The target is dynein light chain from Chlorophyta.

Target sequence: MAAAVEAASPPAAAQQQQQHGQPPDMEAFLRQAKYPLIKYTDMTAEMREEAMDVCITAVEKYPQDVEKCTQMIKDQMDKKFGAPWHVVVGRAFAYEITYELRSILYLFVGGTTGVLLWKM

Starting minibinder sequence: RLDLRLRRRDRTVDIDARPDEDRVEIENEDAVVTIEFGPDGRTARVRIIFRNDDGRFDPDDEVYFASTVR

In silico complex, binder last:
């Protein structure tokens, strides 16, 4: 049986999502549409993972209450990493901020909920 | 000092707030902004509703900002 030798040498998969170059997987595609998409961060990998988990958990707990979602994220970040943290939650927005280096994270959860957080 | 600029479509909101009052409401051509300070003056909660293209408010355009006041 001929393996799919027509599978081209895809571009380096790591350049967009570390999985680039695999055939499209409908299950993975649907999961990615619901999974957080990081738009920008300069956090360390460890801080980024914890911050993402905080954001995901808050959005899942308060999917219809932006105020409570935002407050939960700020409270958790202040506890985990020390105050003061600043958090914005809402649909698609752009920002201009002054922030402490290595503390910014901007991501989308659920495809439509934008979360921006930083320390100052 | 809190220095944040948010944009949605062609609307812009600048937030530069001081904790002189418990609650401040500002309405202009771009948005309505409500700022509430916590009971000890150390936290601020900011609700922003941007105007849509026809100049009315769309509840789906709500943005919420939580911050620590210095």
């Amino acid at each position: 049986m001929a393996a799919a030798v027509e599978a081209a040498s895809p571009p380096a998969a790591a350049q967009q999502q570390q999985q680039h170059g695999q055939p499209p997987d409908m299950e993975a595609f649907l999961r990615q549409a619901k999974y957080p998409l990081i738009k920008y961060t300069d956090m360390t990998a460890e801080m980024r993972e914890e911050a993402m988990d905080v954001c995901i958990t808050a959005v899942e707990k308060y999917p219809q209450d932006v105020e409570k979602c935002t407050q939960m994220i700020k409270d958790q970040m202040d506890k985990k990493f020390g105050a003061p943290w600043h958090v914005v939650v809402g649909r698609a927005f752009a920002y201009e901020i002054t922030y402490e280096l290595r503390s910014i994270l901007y991501l989308f959860v659920g495809g439509t909920t934008g979360v921006l957080l930083w320390k100052m | 000092r809190l220095d944040l600029r948010l944009r949605r479509r062609d609307r812009t909101v600048d937030i530069d707030a001081r904790p002189d009052e418990d609650r401040v409401e500002i309405e202009n051509e771009d948005a309505v902004v409500t700022i509430e300070f916590g009971p000890d003056g150390r936290t601020a909660r900011v609700r922003i509703i941007f105007r849509n293209d026809d100049g009315r408010f769309d509840p789906d355009d709500e943005v919420y900002f939580a911050s620590t006041v210095r």

All structures and binding outcomes described here come from computation, and none has been measured.

The first mutant carries Thr43Asp, Val63Leu and Phe65Leu, and is predicted to bind better than the starting design, the initial template. On the binder's sixth strand, Val63 only grazes the target, whereas the longer Leu63 rests against target Val88, Gly90 and Phe93. Leu65 keeps contact with target Val88 but gives up Trp118, and position 43 makes no lasting contact. Fuller hydrophobic packing at position 63 is a plausible cause, though not an isolated one. This mutant becomes the template.

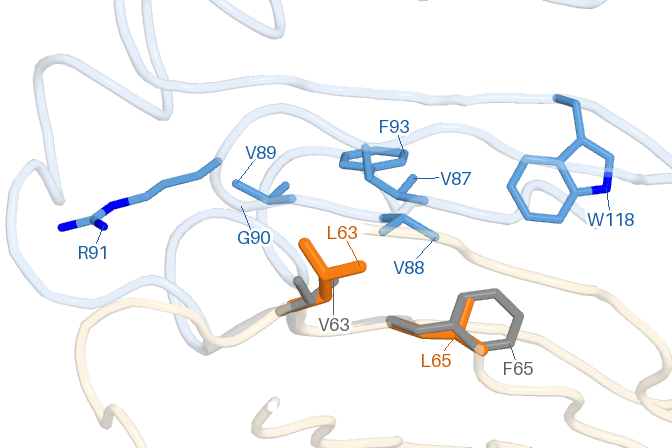
Val63Leu and Phe65Leu near target Val88, Phe93 and Trp118, with old side chains in gray, new ones in orange and target residues in blue. The close-ups each come from a single predicted structure, whose polar contacts are dashed; some don't hold up in repeat predictions, and the text doesn't count them.

With Arg7Lys, Asp61Leu and Ser67Phe, the design is predicted to bind far worse. In the template, first-strand Arg7 pairs its backbone with target Ala94, loop residue Asp61 brushes target Arg91, and sixth-strand Ser67 hydrogen-bonds to target His86. Phenylalanine cannot make that side-chain bond, but the mutant has no reliable placement on the target, so the cause remains open.

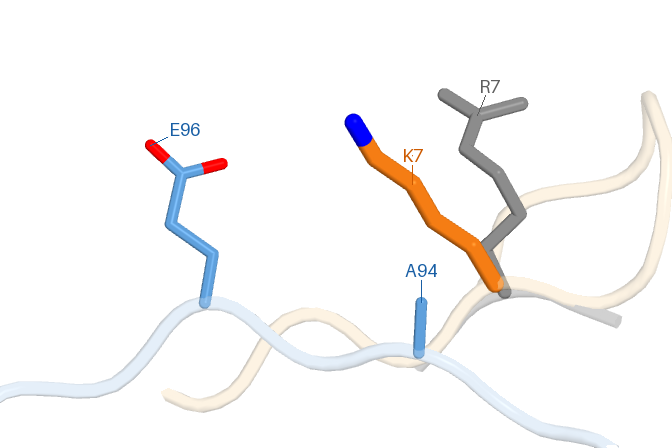
Arg7Lys beside target Ala94 and Glu96.

Leu4Asn, Arg5His and Arg45His together give a mutant predicted to bind far worse. Polar Asn4 largely loses leucine's contact with target Ile97 and Trp118, while His5 retains the backbone bond to target Glu96 but not the salt bridge. On the fifth strand, His45 exchanges a salt bridge with target Glu67 for a hydrogen bond to Gln71. A loosened first strand may underlie the decline.

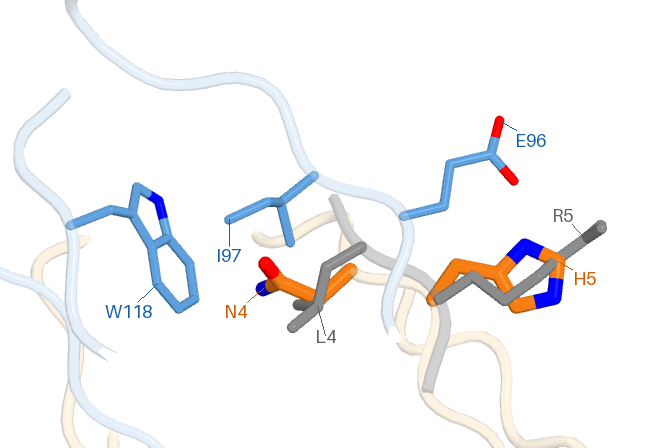
Arg5His and Leu4Asn with target Glu96, Ile97 and Trp118.

The combination of Arg8Trp, Asp60Glu and Ala66His is also predicted to bind far worse. Trp8 removes a positive charge from beside target Arg91, and Glu60 forms a salt bridge with that residue, both seemingly favorable. However, His66 loses alanine's contact with target Thr70, binder Leu4 parts from target Ile97, and binder Leu6 from target Val88 and Phe93. The bulkier side chains may disturb the seating of both strands.

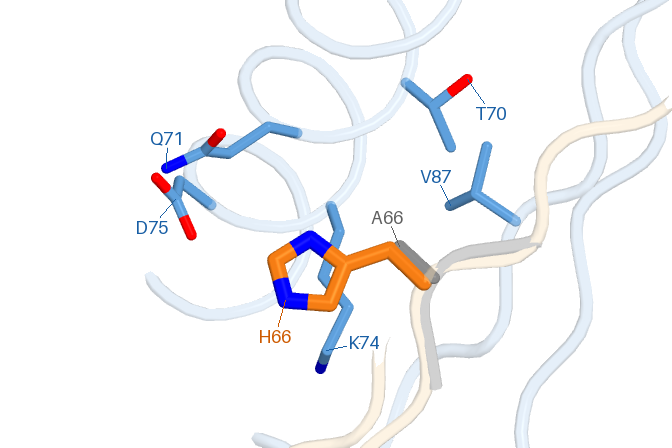
Ala66His among target Thr70, Gln71, Lys74 and Val87.

A mutant bearing Leu4Ala, Glu62Thr and Leu65Arg is predicted to bind worse. Ala4 no longer fills the space against target Ile97 and Trp118, and Thr62 loses contact with target Val66. Arg65 reaches both Val88 and Trp118 of the target, but brings a charge to this hydrophobic surface. Either the lost packing or the added charge could be responsible.

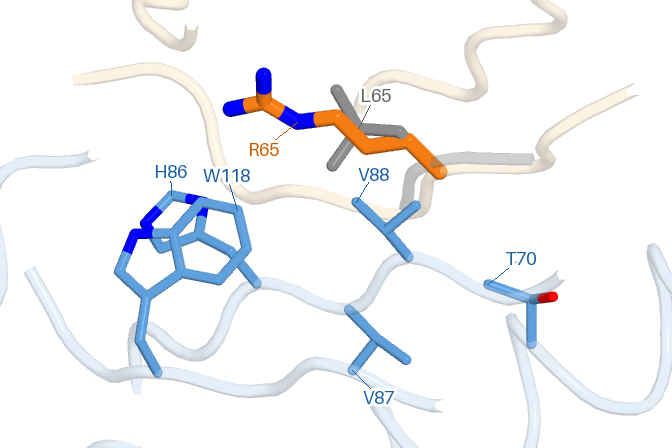
Leu65Arg near target His86, Val88 and Trp118.

When Leu6Glu, Tyr64Ser and Leu65Phe are introduced, the design is predicted to bind far worse, and no dependable complex emerges. The template's Leu6 lies against target Val88, Phe93 and Tyr95, where a carboxylate would probably be costly to bury. The other substitutions alter side chains facing target Val66, Glu67, Thr70 and Val88, and their share cannot be separated.

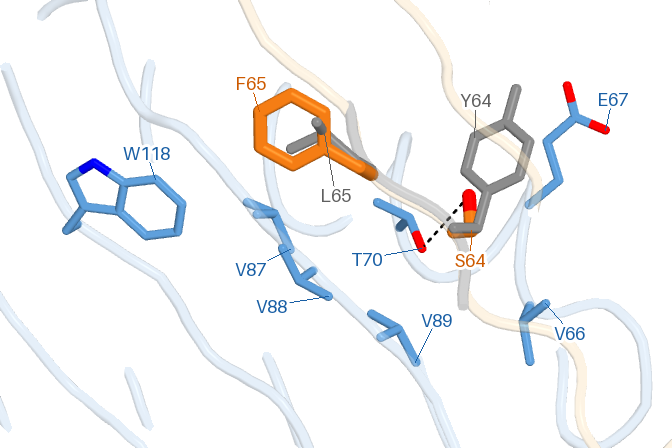
Tyr64Ser and Leu65Phe with target Val66, Glu67, Thr70, Val88 and Trp118.

The next mutant combines Leu4Val, Arg45Phe and Ser67Ala, and is predicted to bind better. Val4 preserves the hydrophobic contact with target Ile97 and Trp118. Phe45 trades the salt bridge with target Glu67 for packing against Gln71, and Ala67 stays against target His86 without serine's hydrogen bond. Elsewhere, binder Leu2 meets target His86, while binder Arg7 and Asp43 gain salt bridges to target Glu96 and Lys74, respectively. These gains apparently outweigh the lost polar bonds, and all three substitutions enter the template.

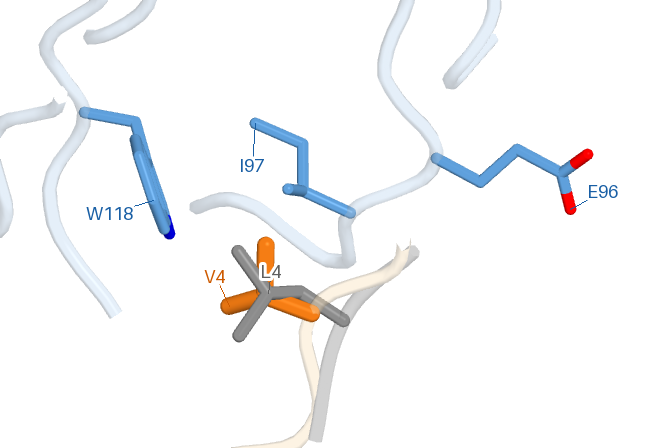
Leu4Val beside target Glu96, Ile97 and Trp118.

Adding Phe37Tyr and Phe57Leu yields a design predicted to bind better again. Neither position, on the fourth strand and in a loop respectively, touches the target consistently before or after. Binder Arg8 gains contact with target Phe93, so an indirect effect through the binder's fold is possible, but the contacts offer no clear explanation. Both substitutions are carried forward.

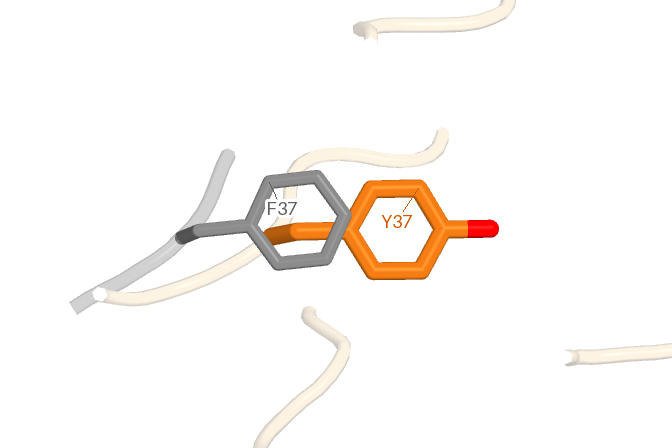
Phe37Tyr, with no target residue near enough to be drawn.

Against this new template, the Leu63Val and Thr68Tyr mutant is predicted to bind worse. The shorter Val63 loses target Phe93 and only skims Val88 and Gly90. Further along the strand, Tyr68 keeps the contact with target Pro84 and the backbone bond to His86, but lacks threonine's hydrogen bond to Lys74. The result fits a preference for leucine at position 63, although either loss may matter.

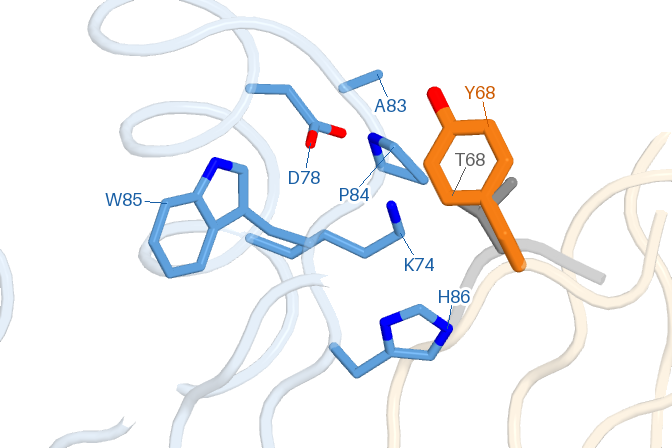
Thr68Tyr near target Lys74, Pro84 and His86.

Leu2Tyr, Ala66Ile and Ala67Trp produce a mutant that is predicted to bind worse. Tyr2 leaves target His86 and hydrogen-bonds to Glu96. Ile66 adds contact with target Gln71, and Trp67 extends to target Trp118 and Met120. Meanwhile, binder Phe45 and Tyr64 lose their interactions with Gln71, suggesting that the added bulk displaces existing contacts as it makes new ones.

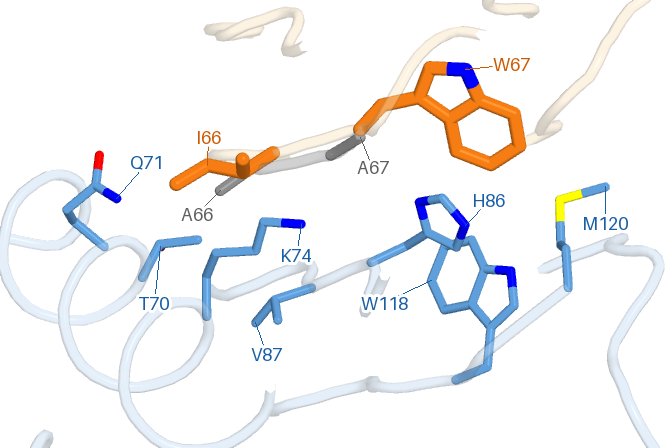
Ala66Ile and Ala67Trp with target Gln71, His86, Trp118 and Met120.

With Val4His, Arg7Ile and Ala67Phe, the binder is predicted to bind far worse. His4 keeps target Trp118 but loses Ile97, and Ile7 forfeits both the backbone bond to target Ala94 and the salt bridge to Glu96. Phe67 remains against target His86. Binder Arg5 also loses its salt bridge to Glu96, and binder Leu6 its contact with target Phe93, which points to a general weakening along the first strand.

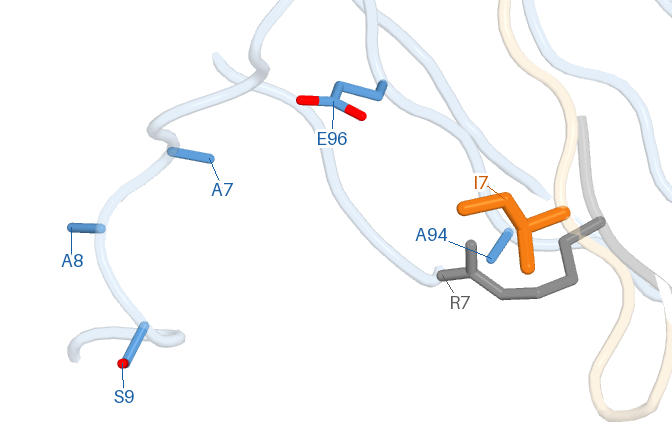
Arg7Ile beside target Ala94 and Glu96.

The mutant carrying Arg7Thr, Glu62Tyr and Tyr64Ser is predicted to bind about as well as the template, which is retained. Thr7 gives up the salt bridge to target Glu96 but preserves backbone pairing with Ala94. Ser64 keeps tyrosine's packing partners and its backbone bond to target Val89, and hydrogen-bonds to Thr70 instead of Gln71. Tyr62 adds contact with target Glu67. Binder Arg7 and Tyr64 thus seem replaceable when the backbone bonds survive, though Tyr62 may be compensating.

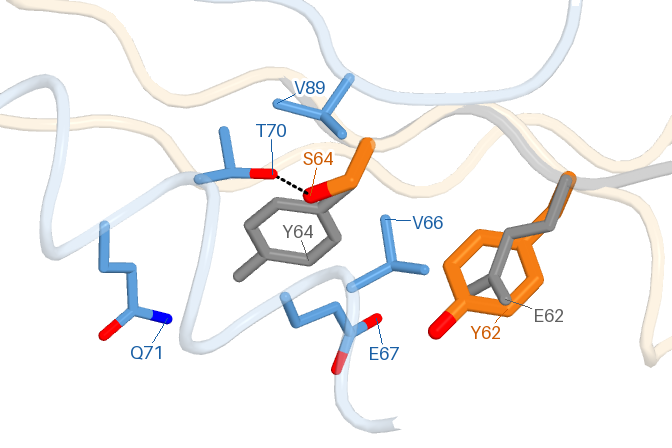
Tyr64Ser and Glu62Tyr near target Val66, Glu67, Thr70 and Gln71.

Pairing Leu65Phe with Ala66Gly gives a design predicted to bind worse. Phe65 regains target Trp118, but Gly66, while still bonded to the backbone of target Val87, has no methyl group to set against Thr70 and Lys74. Binder Arg5 also loses its salt bridge, and binder Leu6 its contact with target Tyr95. Glycine's lost packing and poor strand propensity may both contribute.

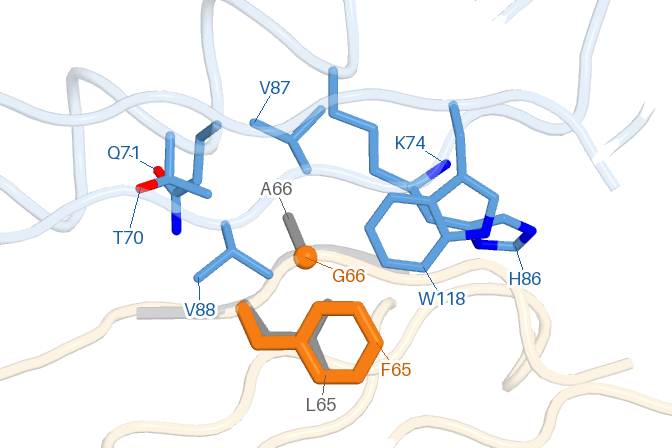
Ala66Gly and Leu65Phe with target Thr70, Lys74, Val88 and Trp118.

Leu6Gly, Leu63Tyr and Leu65His make up a mutant predicted to bind far worse, with no trustworthy bound arrangement. In the template, each of these leucines touches target Val88, and Leu6 and Leu63 also meet Phe93. Removing one side chain and replacing the others with more polar rings probably dismantles this hydrophobic cluster.

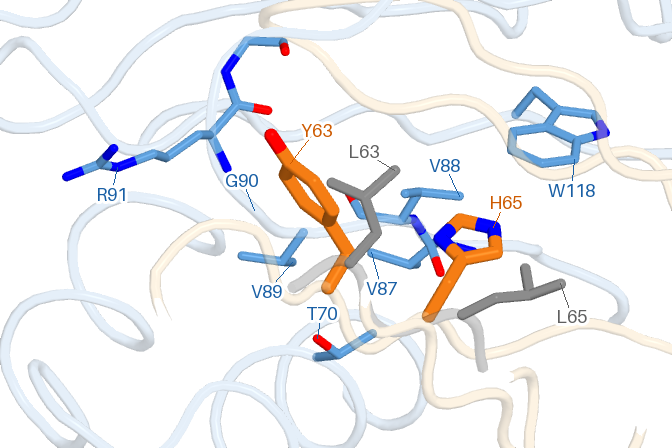
Leu63Tyr and Leu65His laid onto the template's pose, near target Val88, Gly90 and Trp118.

The Arg5Tyr, Leu63Lys and Ala67Trp mutant is likewise predicted to bind far worse. Its position on the target is uncertain, so only the old contacts offer clues. Tyrosine cannot reproduce the salt bridge to target Glu96, lysine would place a charge near target Val88 and Phe93, and tryptophan would add bulk beside target His86.

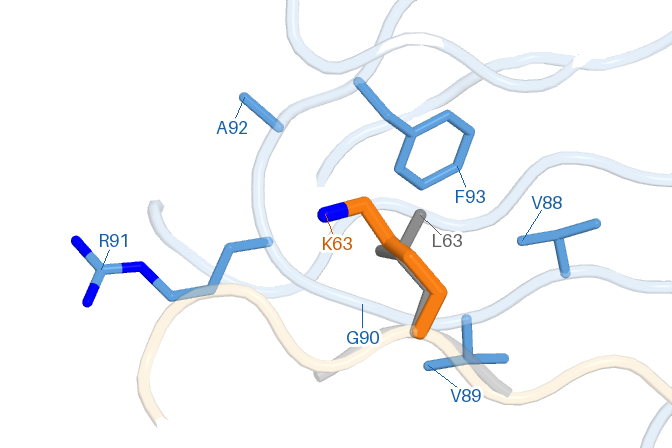
Leu63Lys among target Val88, Gly90, Arg91 and Phe93.

After the substitutions Leu6Phe, Arg7Leu and Tyr64Glu, the design is predicted to bind far worse and cannot be placed with confidence. Phe6 may be too large for leucine's site against target Val88, Phe93 and Tyr95. Leu7 cannot form a salt bridge with target Glu96, and Glu64 would bring a like charge toward target Glu67.

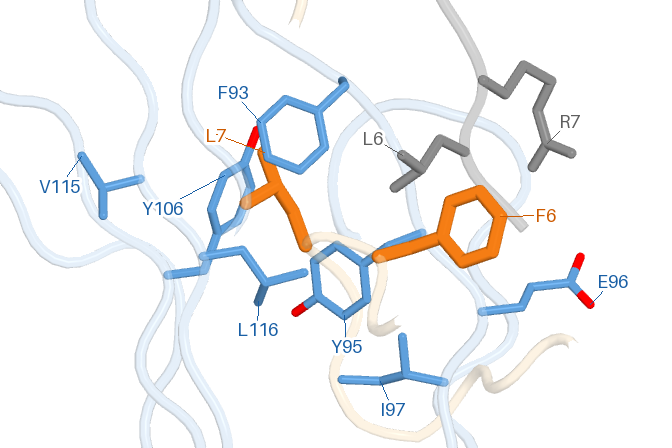
Arg7Leu and Leu6Phe laid onto the template's pose, near target Phe93, Tyr95 and Glu96.

The best design overall is the template containing Leu4Val, Phe37Tyr, Thr43Asp, Arg45Phe, Phe57Leu, Val63Leu, Phe65Leu and Ser67Ala. It is predicted to bind far better than the starting design, and its interface is modelled with confidence.

Final sequence: RLDVRLRRRDRTVDIDARPDEDRVEIENEDAVVTIEYGPDGRDAFVRIIFRNDDGRLDPDDELYLAATVR

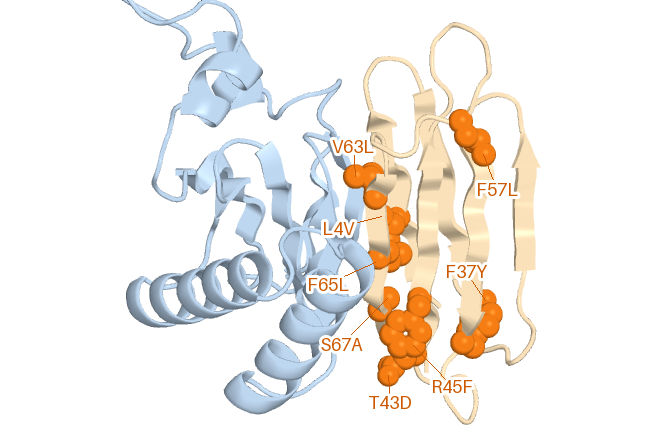
The final complex, with the target in pale blue, the binder in pale orange and side chains that differ from the start as orange spheres.

The predictions favor a binder that pairs two strands with this target: binder positions 5 and 7 bond to the backbone of target Glu96 and Ala94, and positions 64 and 66 to that of target Val89 and Val87. Since every mutant combines substitutions, the side-chain preferences are inferences. Leucines at binder positions 6, 63 and 65 suit the hydrophobic surface around target Val88, and valine or leucine at position 4 suits target Ile97 and Trp118. Alanine is favored at positions 66 and 67, with Arg5 forming a salt bridge to target Glu96 and Thr68 hydrogen-bonding to target Lys74. Positions 7 and 64 can accept small polar residues in at least one combination that preserves backbone pairing. The predictions disfavor charged, polar or glycine replacements in the leucine cluster, aromatic rings in place of those leucines, a polar or very small residue at position 4, bulk at positions 66 and 67, and glycine at position 66.